Target, the co-chaperonin GroES: MSDQATTLKIKPLGDRILVKREEEASTARGGIILPDTAKKKQDRAEVLALGTGKKDDKGQQLPFEVQVGNIVLIDKYSGQELTVEGEEYVIVQMSEVIAVLQ

Starting binder, a nanobody (VHH): QVQLQESGGGLVQPGGSLRLSCAASGFIQGIYDMGWFRQAPGKEREFVAASRWSNGKTNYADSVKGRFTISTDNAKNTVYLQMNSLNSGDTAVYYCAAILGFVIGRITVDLVDYWGQGTQVTVSS

Structure prediction before any mutation:
């Protein structure tokens, strides 16, 4: 039903983050840029959500090393994939994030 | 823990303009969307506008499209709502809202994690 498609919220637990791998640029622009690597997973991803985090001994949430909106480098095979309404997302642990791209 | 502080409400004549501000503090690194809801007396709180914190993409309720503009200033951790061509139907308490977590679909009241205390907007002649 359409209501189900309009009301999903994803919030990772612990030190996990939700990311979406970048799509190849220009794929939709006339189809002239479709190299043999068109189906390869991108190693860059946008951070969409942060988890609940880890807490220190005093109950304070430790900061994540990333924030929502960062572009990060992750291993091609890292994380748990999730497909929702035809779009693919990945949940990774902070230890699986290689770098923040600026 | 995210704290939200609204400002900019007031009394305005029909056709007039106001600009609301909402400053965020605390765990802002996890904010996915920020936006505005409003509640008129005797009515349920309803969505007005939201901006994706990371890239500024916007979403508006149909009743405000073309009249209201949401924008962000990430350096100040602040979201703005520019309200133009105001009419009596826009009279309400406006609440800043923050959503922590990725949302697929429409933004509804039950998805909001943190609210501001609200600022009154009154449109009267």
């Amino acid at each position: 039903m359409s209501d189900q498609a309009t009301t999903l919220k994803i919030k990772p637990l612990g030190d996990r983050i939700l990311v979406k791998r970048e799509e190849e640029a220009s794929t939709a622009r006339g189809g002239i840029i479709l190299p043999d690597t068109a189906k390869k997973k991108q190693d860059r991803a946008e951070v969409l959500a942060l988890g609940t985090g880890k807490k220190d001994d005093k109950g304070q949430q430790l900061p994540f090393e990333v924030q929502v909106g960062n572009i990060v480098l992750i291993d091609k095979y890292s994380g748990q994939e999730l497909t929702v309404e035809g779009e693919e997302y990945v949940i990774v642990q902070m230890s699986e994030v290689i770098a923040v791209l600026q | 823990q995210v704290q939200l502080q609204e400002s900019g409400g007031g009394l305005v004549q029909p056709g007039g303009s106001l600009r609301l501000s909402c400053a965020a503090s605390g765990f802002i690194q996890g904010i996915y969307d920020m936006g505005w809801f409003r509640q008129a007396p005797g009515k349920e709180r309803e969505f007005v506008a939201a901006s994706r914190w990371s890239n500024g993409k916007t979403n508006y309720a149909d009743s405000v499209k073309g009249r209201f503009t949401i924008s962000t200033d990430n350096a100040k951790n602040t979201v703005y709502l520019q309200m133009n061509s105001l009419n009596s139907g826009d009279t309400a308490v406006y609440y800043c809202a923050a959503i922590l977590g990725f949302v697929i679909g429409r933004i509804t009241v039950d998805l909001v994690d943190y609210w501001g205390q609200g600022t009154q907007v009154t449109v009267s002649s």

Residues are numbered sequentially along each chain, without an antibody numbering scheme. The site on GroES includes the strand L8 to I10, nearby hydrophobic residues such as L18, L48, V84 and Y89, and the loop from Q61 to V68. The binder's CDR3 pairs with the strand through backbone hydrogen bonds, while its CDR1 lies against L50 and the loop.

All structures and binding effects here are computed, and none has been tested by experiment. Each round mutates the binder, starting from the best design so far, and only improvements carry forward.

## Round 1

Are Q to N at position 29 and L to I at position 100 favourable for binding? They are predicted to be unfavourable.

Binder Q29 rests on target L50 and Q67 and hydrogen-bonds to the backbone of F64 and V66. Asparagine, one carbon shorter, loses these contacts and keeps only the backbone pairing with target V68. Position 100 hardly meets the target either way, so lost reach at 29 is the likelier cause.

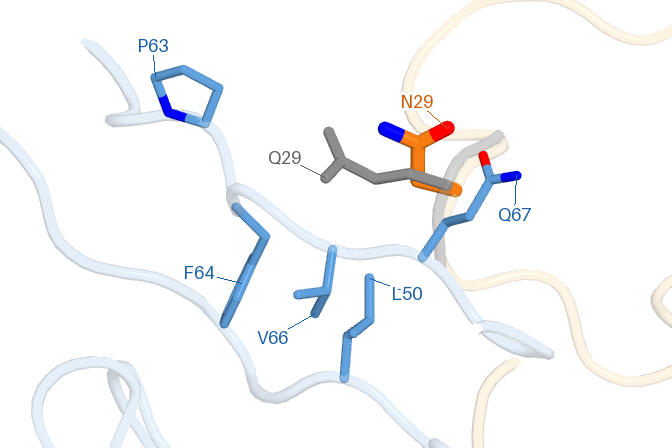
Q to N at position 29 near target L50, F64, V66 and Q67, with the old side chain gray, the new one orange and target residues blue. These views use one predicted model apiece and draw its polar contacts as dashes; only those that persist from model to model count as bonds in the text.

## Round 2

How would I to F at position 31 and L to F at position 111 change engagement with the target? They strengthen it in the model, and both carry forward.

Binder F111 keeps leucine's contacts with target K9, and its broader ring also covers T7 and L8. Position 31 still only grazes target V68. Elsewhere, binder F27 trades target L50 and F64 for P63, and S54 settles against V68. The added coverage of the strand plausibly helps, though neither mutation is tried alone.

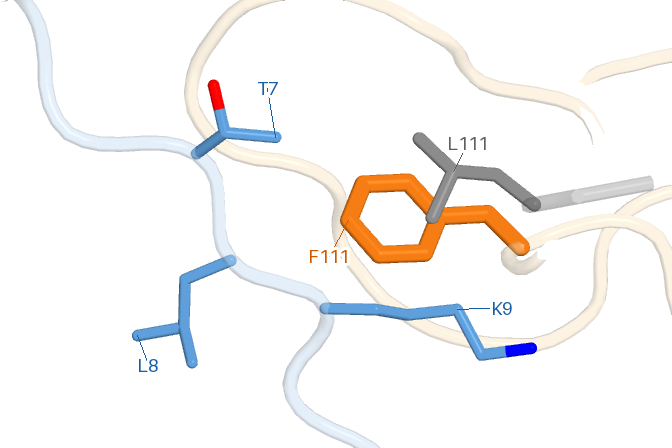
L to F at position 111, with target T7, L8 and K9.

## Round 3

In what direction, if any, would G to L at position 30 and L to F at position 100 move binding? Downward, by prediction.

Binder L30 gains packing against target L50 and F64, and F100 retains the backbone hydrogen bond to target K9. These contacts do not explain the decline. CDR1 may need glycine's flexibility, or the ring at 100 may fit poorly.

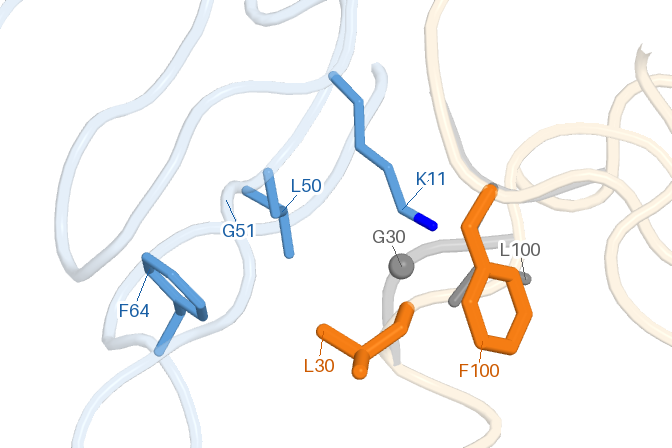
G to L at position 30 and L to F at position 100, with target K11, L50 and F64.

## Round 4

Tighter or looser binding after G to H at position 30 and F to I at position 102? Much looser is the prediction, with no reliable placement on the target.

Binder F102 pairs its backbone with target I10 and sets its ring among L18, L48 and Y89. Isoleucine is also hydrophobic, but it is shorter and branches near the backbone, so it may fill this pocket badly. Replacing G30, which only brushes target L50 and V68, could also contribute.

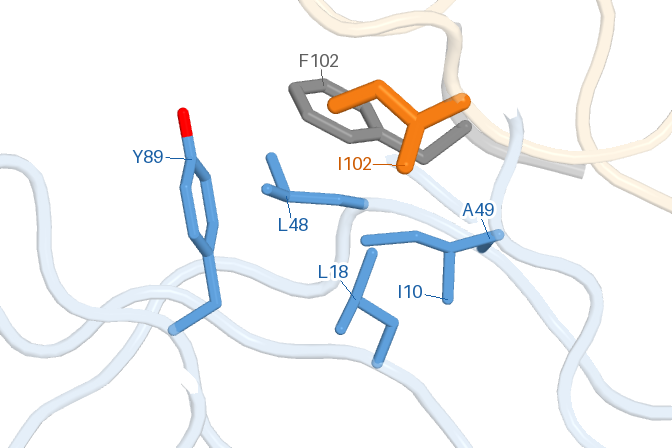
F to I at position 102, with target I10, L18, L48 and Y89.

## Round 5

What is the binding outcome of F to K at position 31 and F to I at position 102? A large predicted reduction, again without a trustworthy pose.

Binder F31 has little contact to lose. Isoleucine at 102 now fails with two different partners, which points toward the loss of the ring from the target's pocket, although lysine at 31 is not cleared.

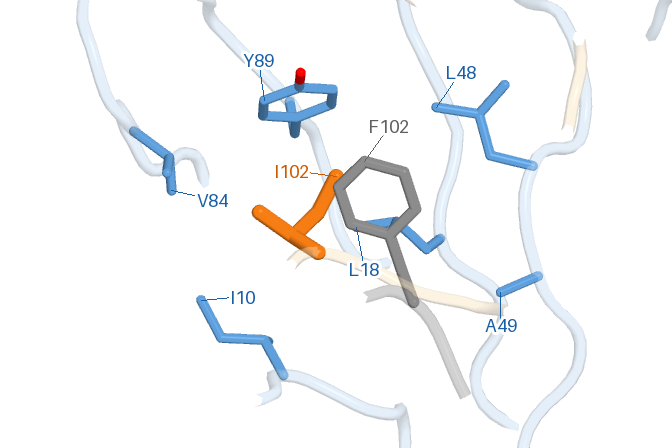
F to I at position 102, with target L18, L48, V84 and Y89.

## Round 6

Could G to I at position 101 and I to Y at position 104 boost binding? No, predicted binding falls sharply, and the model cannot place the binder with confidence.

Binder G101 sits close to target K9 through K11 and A49, while I104 pairs with L8 and leans on V84 and Y89. Both replacements add bulk beside the paired strands, and either might push them apart.

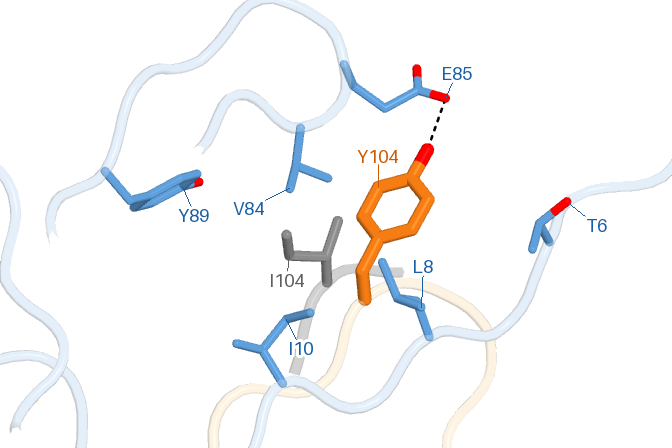
I to Y at position 104, with target L8, V84, E85 and Y89.

## Round 7

Are F to W at position 102 and V to G at position 103 favourable for binding? They are computed to be strongly unfavourable.

Binder W102 keeps the pocket contacts and adds packing on target I10, while G103 gives up valine's packing on target K9. Valine favours an extended backbone, so glycine may loosen this segment. Tryptophan could also be too large, and the contacts alone do not account for so steep a drop.

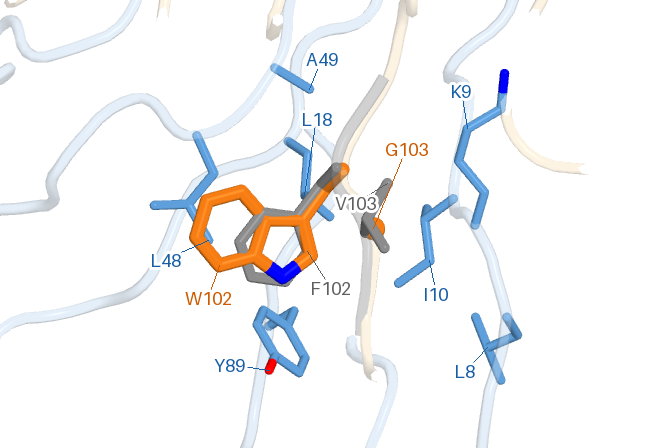
F to W at position 102 and V to G at position 103, with target K9, I10, L18, L48 and Y89.

## Round 8

How would T to N at position 108 and F to L at position 111 change engagement? They are expected to weaken it.

Position 108 only skims target T7 with either residue. Binder L111 holds on to target T7 and K9 but loses L8. This agrees with round 2 in suggesting an advantage for phenylalanine over leucine, though the mutation at 108 may matter too.

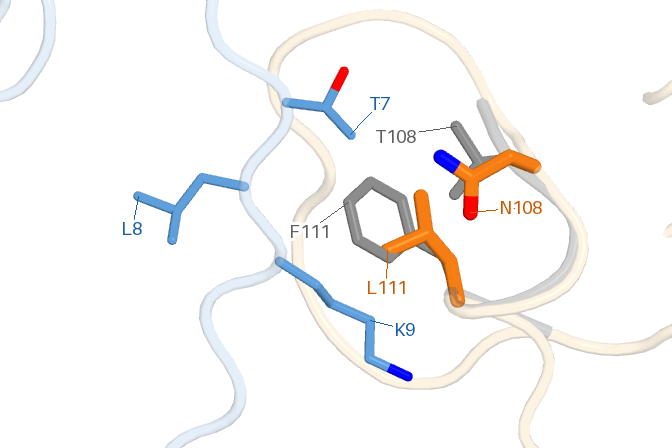
F to L at position 111 and T to N at position 108, with target T7, L8 and K9.

## Round 9

Which way would F to Y at position 27 and D to P at position 113 move binding? Far downward in the model, which finds no dependable pose.

Binder F27 lies along target Q61, L62 and P63, and D113 forms salt bridges with target K9 and K11. Tyrosine adds only a hydroxyl, whereas proline removes the charge and constrains the backbone, making it the stronger suspect.

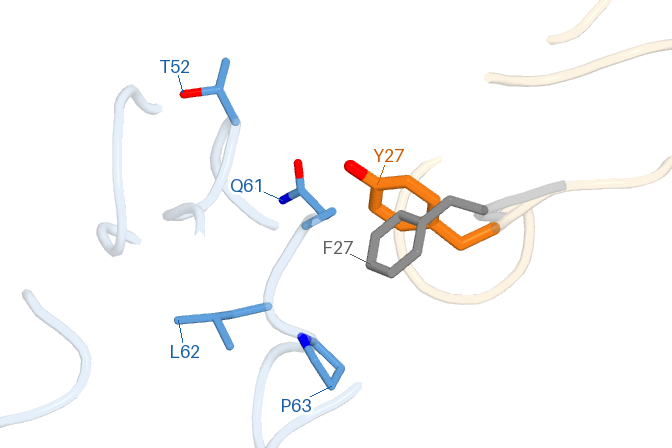
F to Y at position 27, laid onto the earlier design's pose, with target Q61, L62 and P63.

## Round 10

Tighter or looser after F to T at position 102 and F to L at position 111? Predicted binding is far looser, and the binder's placement becomes uncertain.

Leucine at 111 still allows a pose in round 8, so suspicion falls on position 102. Threonine is small, polar and branched like isoleucine, a poor chemical match for target L18, L48 and Y89.

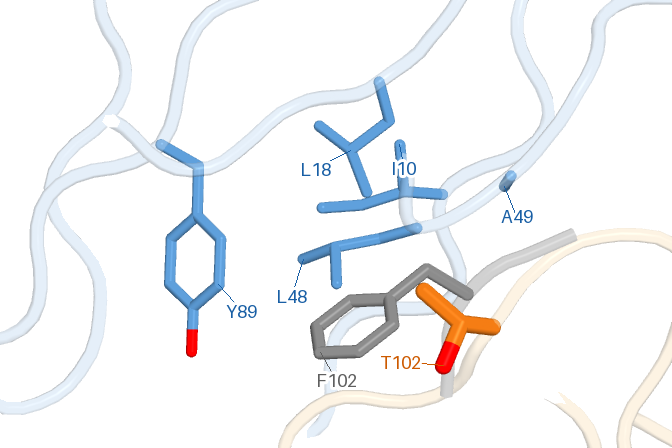
F to T at position 102, with target I10, L18, L48 and Y89.

## Round 11

What comes of Y to V at position 32 and G to A at position 101? A predicted improvement, and both mutations are kept.

Binder Y32 scarcely reaches target L48, whereas V32 nestles against A49. The methyl group of binder A101 turns glancing contact with target K9 and K11 into packing, and the backbone hydrogen bond of binder L100 shifts from K9 to K11. Compact side chains seem to suit this close approach, but the credit cannot be divided.

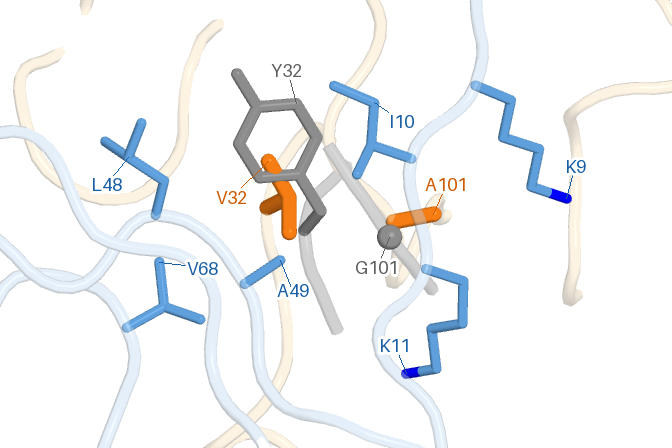
G to A at position 101 and Y to V at position 32, with target K9, K11, L48 and A49.

## Round 12

Could L to N at position 100 and I to Y at position 104 boost binding? Yes, the model favours them, and this becomes the best design so far.

Binder N100 preserves the backbone hydrogen bond to target K11. Y104 keeps the contacts with target L8 and V84, gives up Y89, and gains packing and a hydrogen bond with E85. Tyrosine suits a place where hydrophobic surface meets an acidic residue. Its success here suggests that isoleucine at 101 is the problem in round 6, though the surrounding sequence also differs.

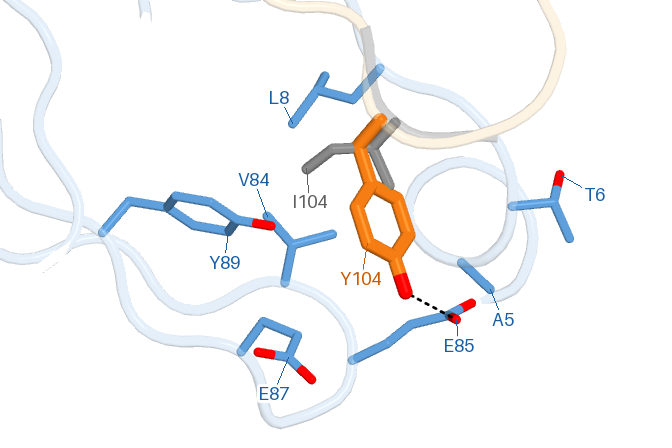
I to Y at position 104, with target L8, V84, E85 and Y89.

## Round 13

Are F to G at position 111 and D to H at position 113 favourable for binding? The prediction is strongly unfavourable, with no credible pose.

Glycine removes the ring covering target T7 through K9, and histidine removes the negative charge paired with K9. Losing both probably undermines the hold on this strand.

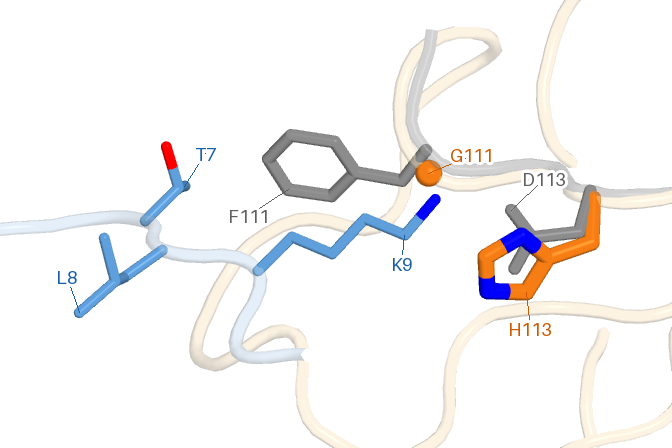
F to G at position 111 and D to H at position 113, laid onto the earlier design's pose, with target T7, L8 and K9.

## Round 14

How would S to G at position 54 and N to H at position 100 change engagement? They weaken it in the model.

Binder G54 loses serine's packing against target V68, and F27 slips off target P63. H100 retains the backbone hydrogen bond to target K11. The lost packing may explain the decline, but a cost from histidine remains possible.

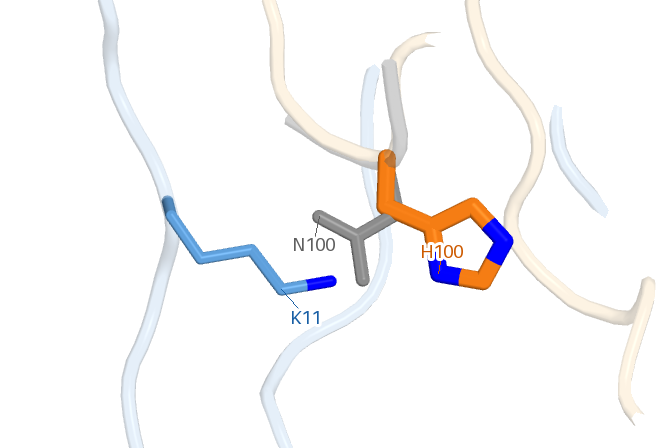
N to H at position 100, with target K11.

## Round 15

In what direction, if any, would F to W at position 27 and S to F at position 54 move binding? Predicted binding stays put, so neither is adopted.

Binder F54 extends its packing from target V68 to E46 and G69, while W27 keeps target Q61 but loses P63. A gain and a loss may cancel, or both may matter little.

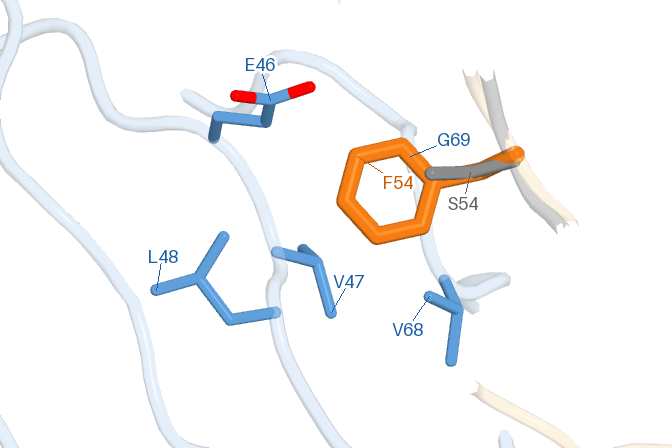
S to F at position 54, with target E46, V68 and G69.

## Round 16

Tighter or looser after F to Y at position 102 and F to K at position 111? Neither, really, according to the model, and the best design so far stands.

Binder Y102 fills the same pocket, adding packing on target I10 and a hydrogen bond to Y89. K111 keeps its contacts with target K9 but loses T7 and L8. Tyrosine may offset that loss, or the ring at 111 may be dispensable here.

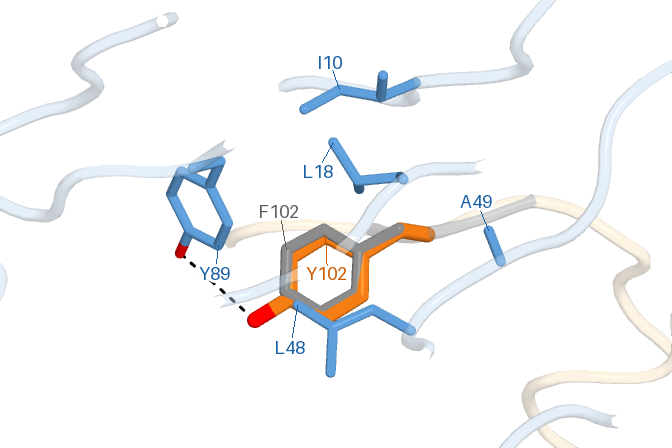
F to Y at position 102, with target I10, L18, L48 and Y89.

## Round 17

What is the binding outcome of F to M at position 102 and Y to K at position 104? A predicted reduction.

Binder M102 still reaches target L18, L48 and Y89. K104 exchanges the contacts with target E85 for a salt bridge to E87 and a hydrogen bond to Y89. The contacts offer no clear explanation, though flexible chains may pack less firmly than the rings they replace.

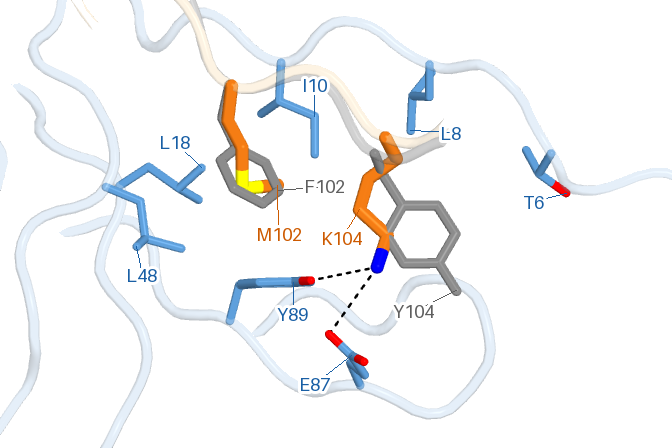
F to M at position 102 and Y to K at position 104, with target L18, L48, E87 and Y89.

## The resulting design

The best design overall comes from round 12: QVQLQESGGGLVQPGGSLRLSCAASGFIQGFVDMGWFRQAPGKEREFVAASRWSNGKTNYADSVKGRFTISTDNAKNTVYLQMNSLNSGDTAVYYCAAINAFVYGRITVDFVDYWGQGTQVTVSS

It carries F31, V32, N100, A101, Y104 and F111. Its modelled interface is confident, and its predicted binding is far better than the starting binder's.

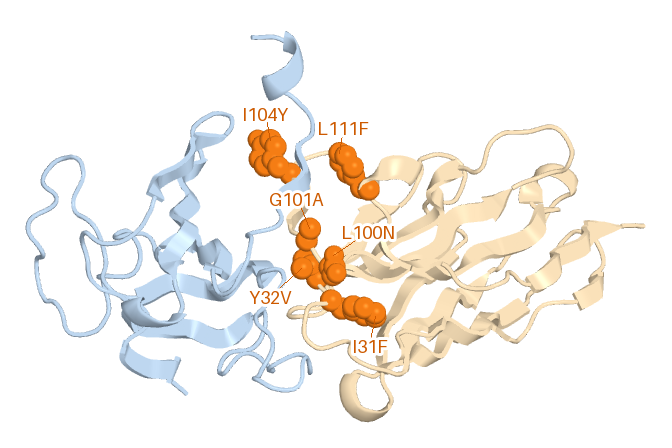
The whole final complex, with the target pale blue, the binder pale orange and side chains that differ from the start as orange spheres.

## What this target wants

The predictions favour a CDR3 that pairs with the target strand through the backbones of binder positions 102 and 104. Position 102 appears to want phenylalanine or tyrosine for the pocket of target L18, L48 and Y89. Alanine suits 101, and tyrosine at 104 spans target V84 and E85. Aspartate at 113 complements target K9, while phenylalanine at 111 covers T7 through K9, though lysine is tolerated there alongside Y102.

Outside CDR3, the models favour a long polar glutamine at binder position 29, compact valine at 32, an aromatic ring at 27 and some packing from 54 against target V68.

They disfavour isoleucine or threonine at 102, bulk at 30 or 101, glycine at 103 and loss of the acid at 113. Since every mutation comes with a partner, these preferences are inferences, best supported at position 102.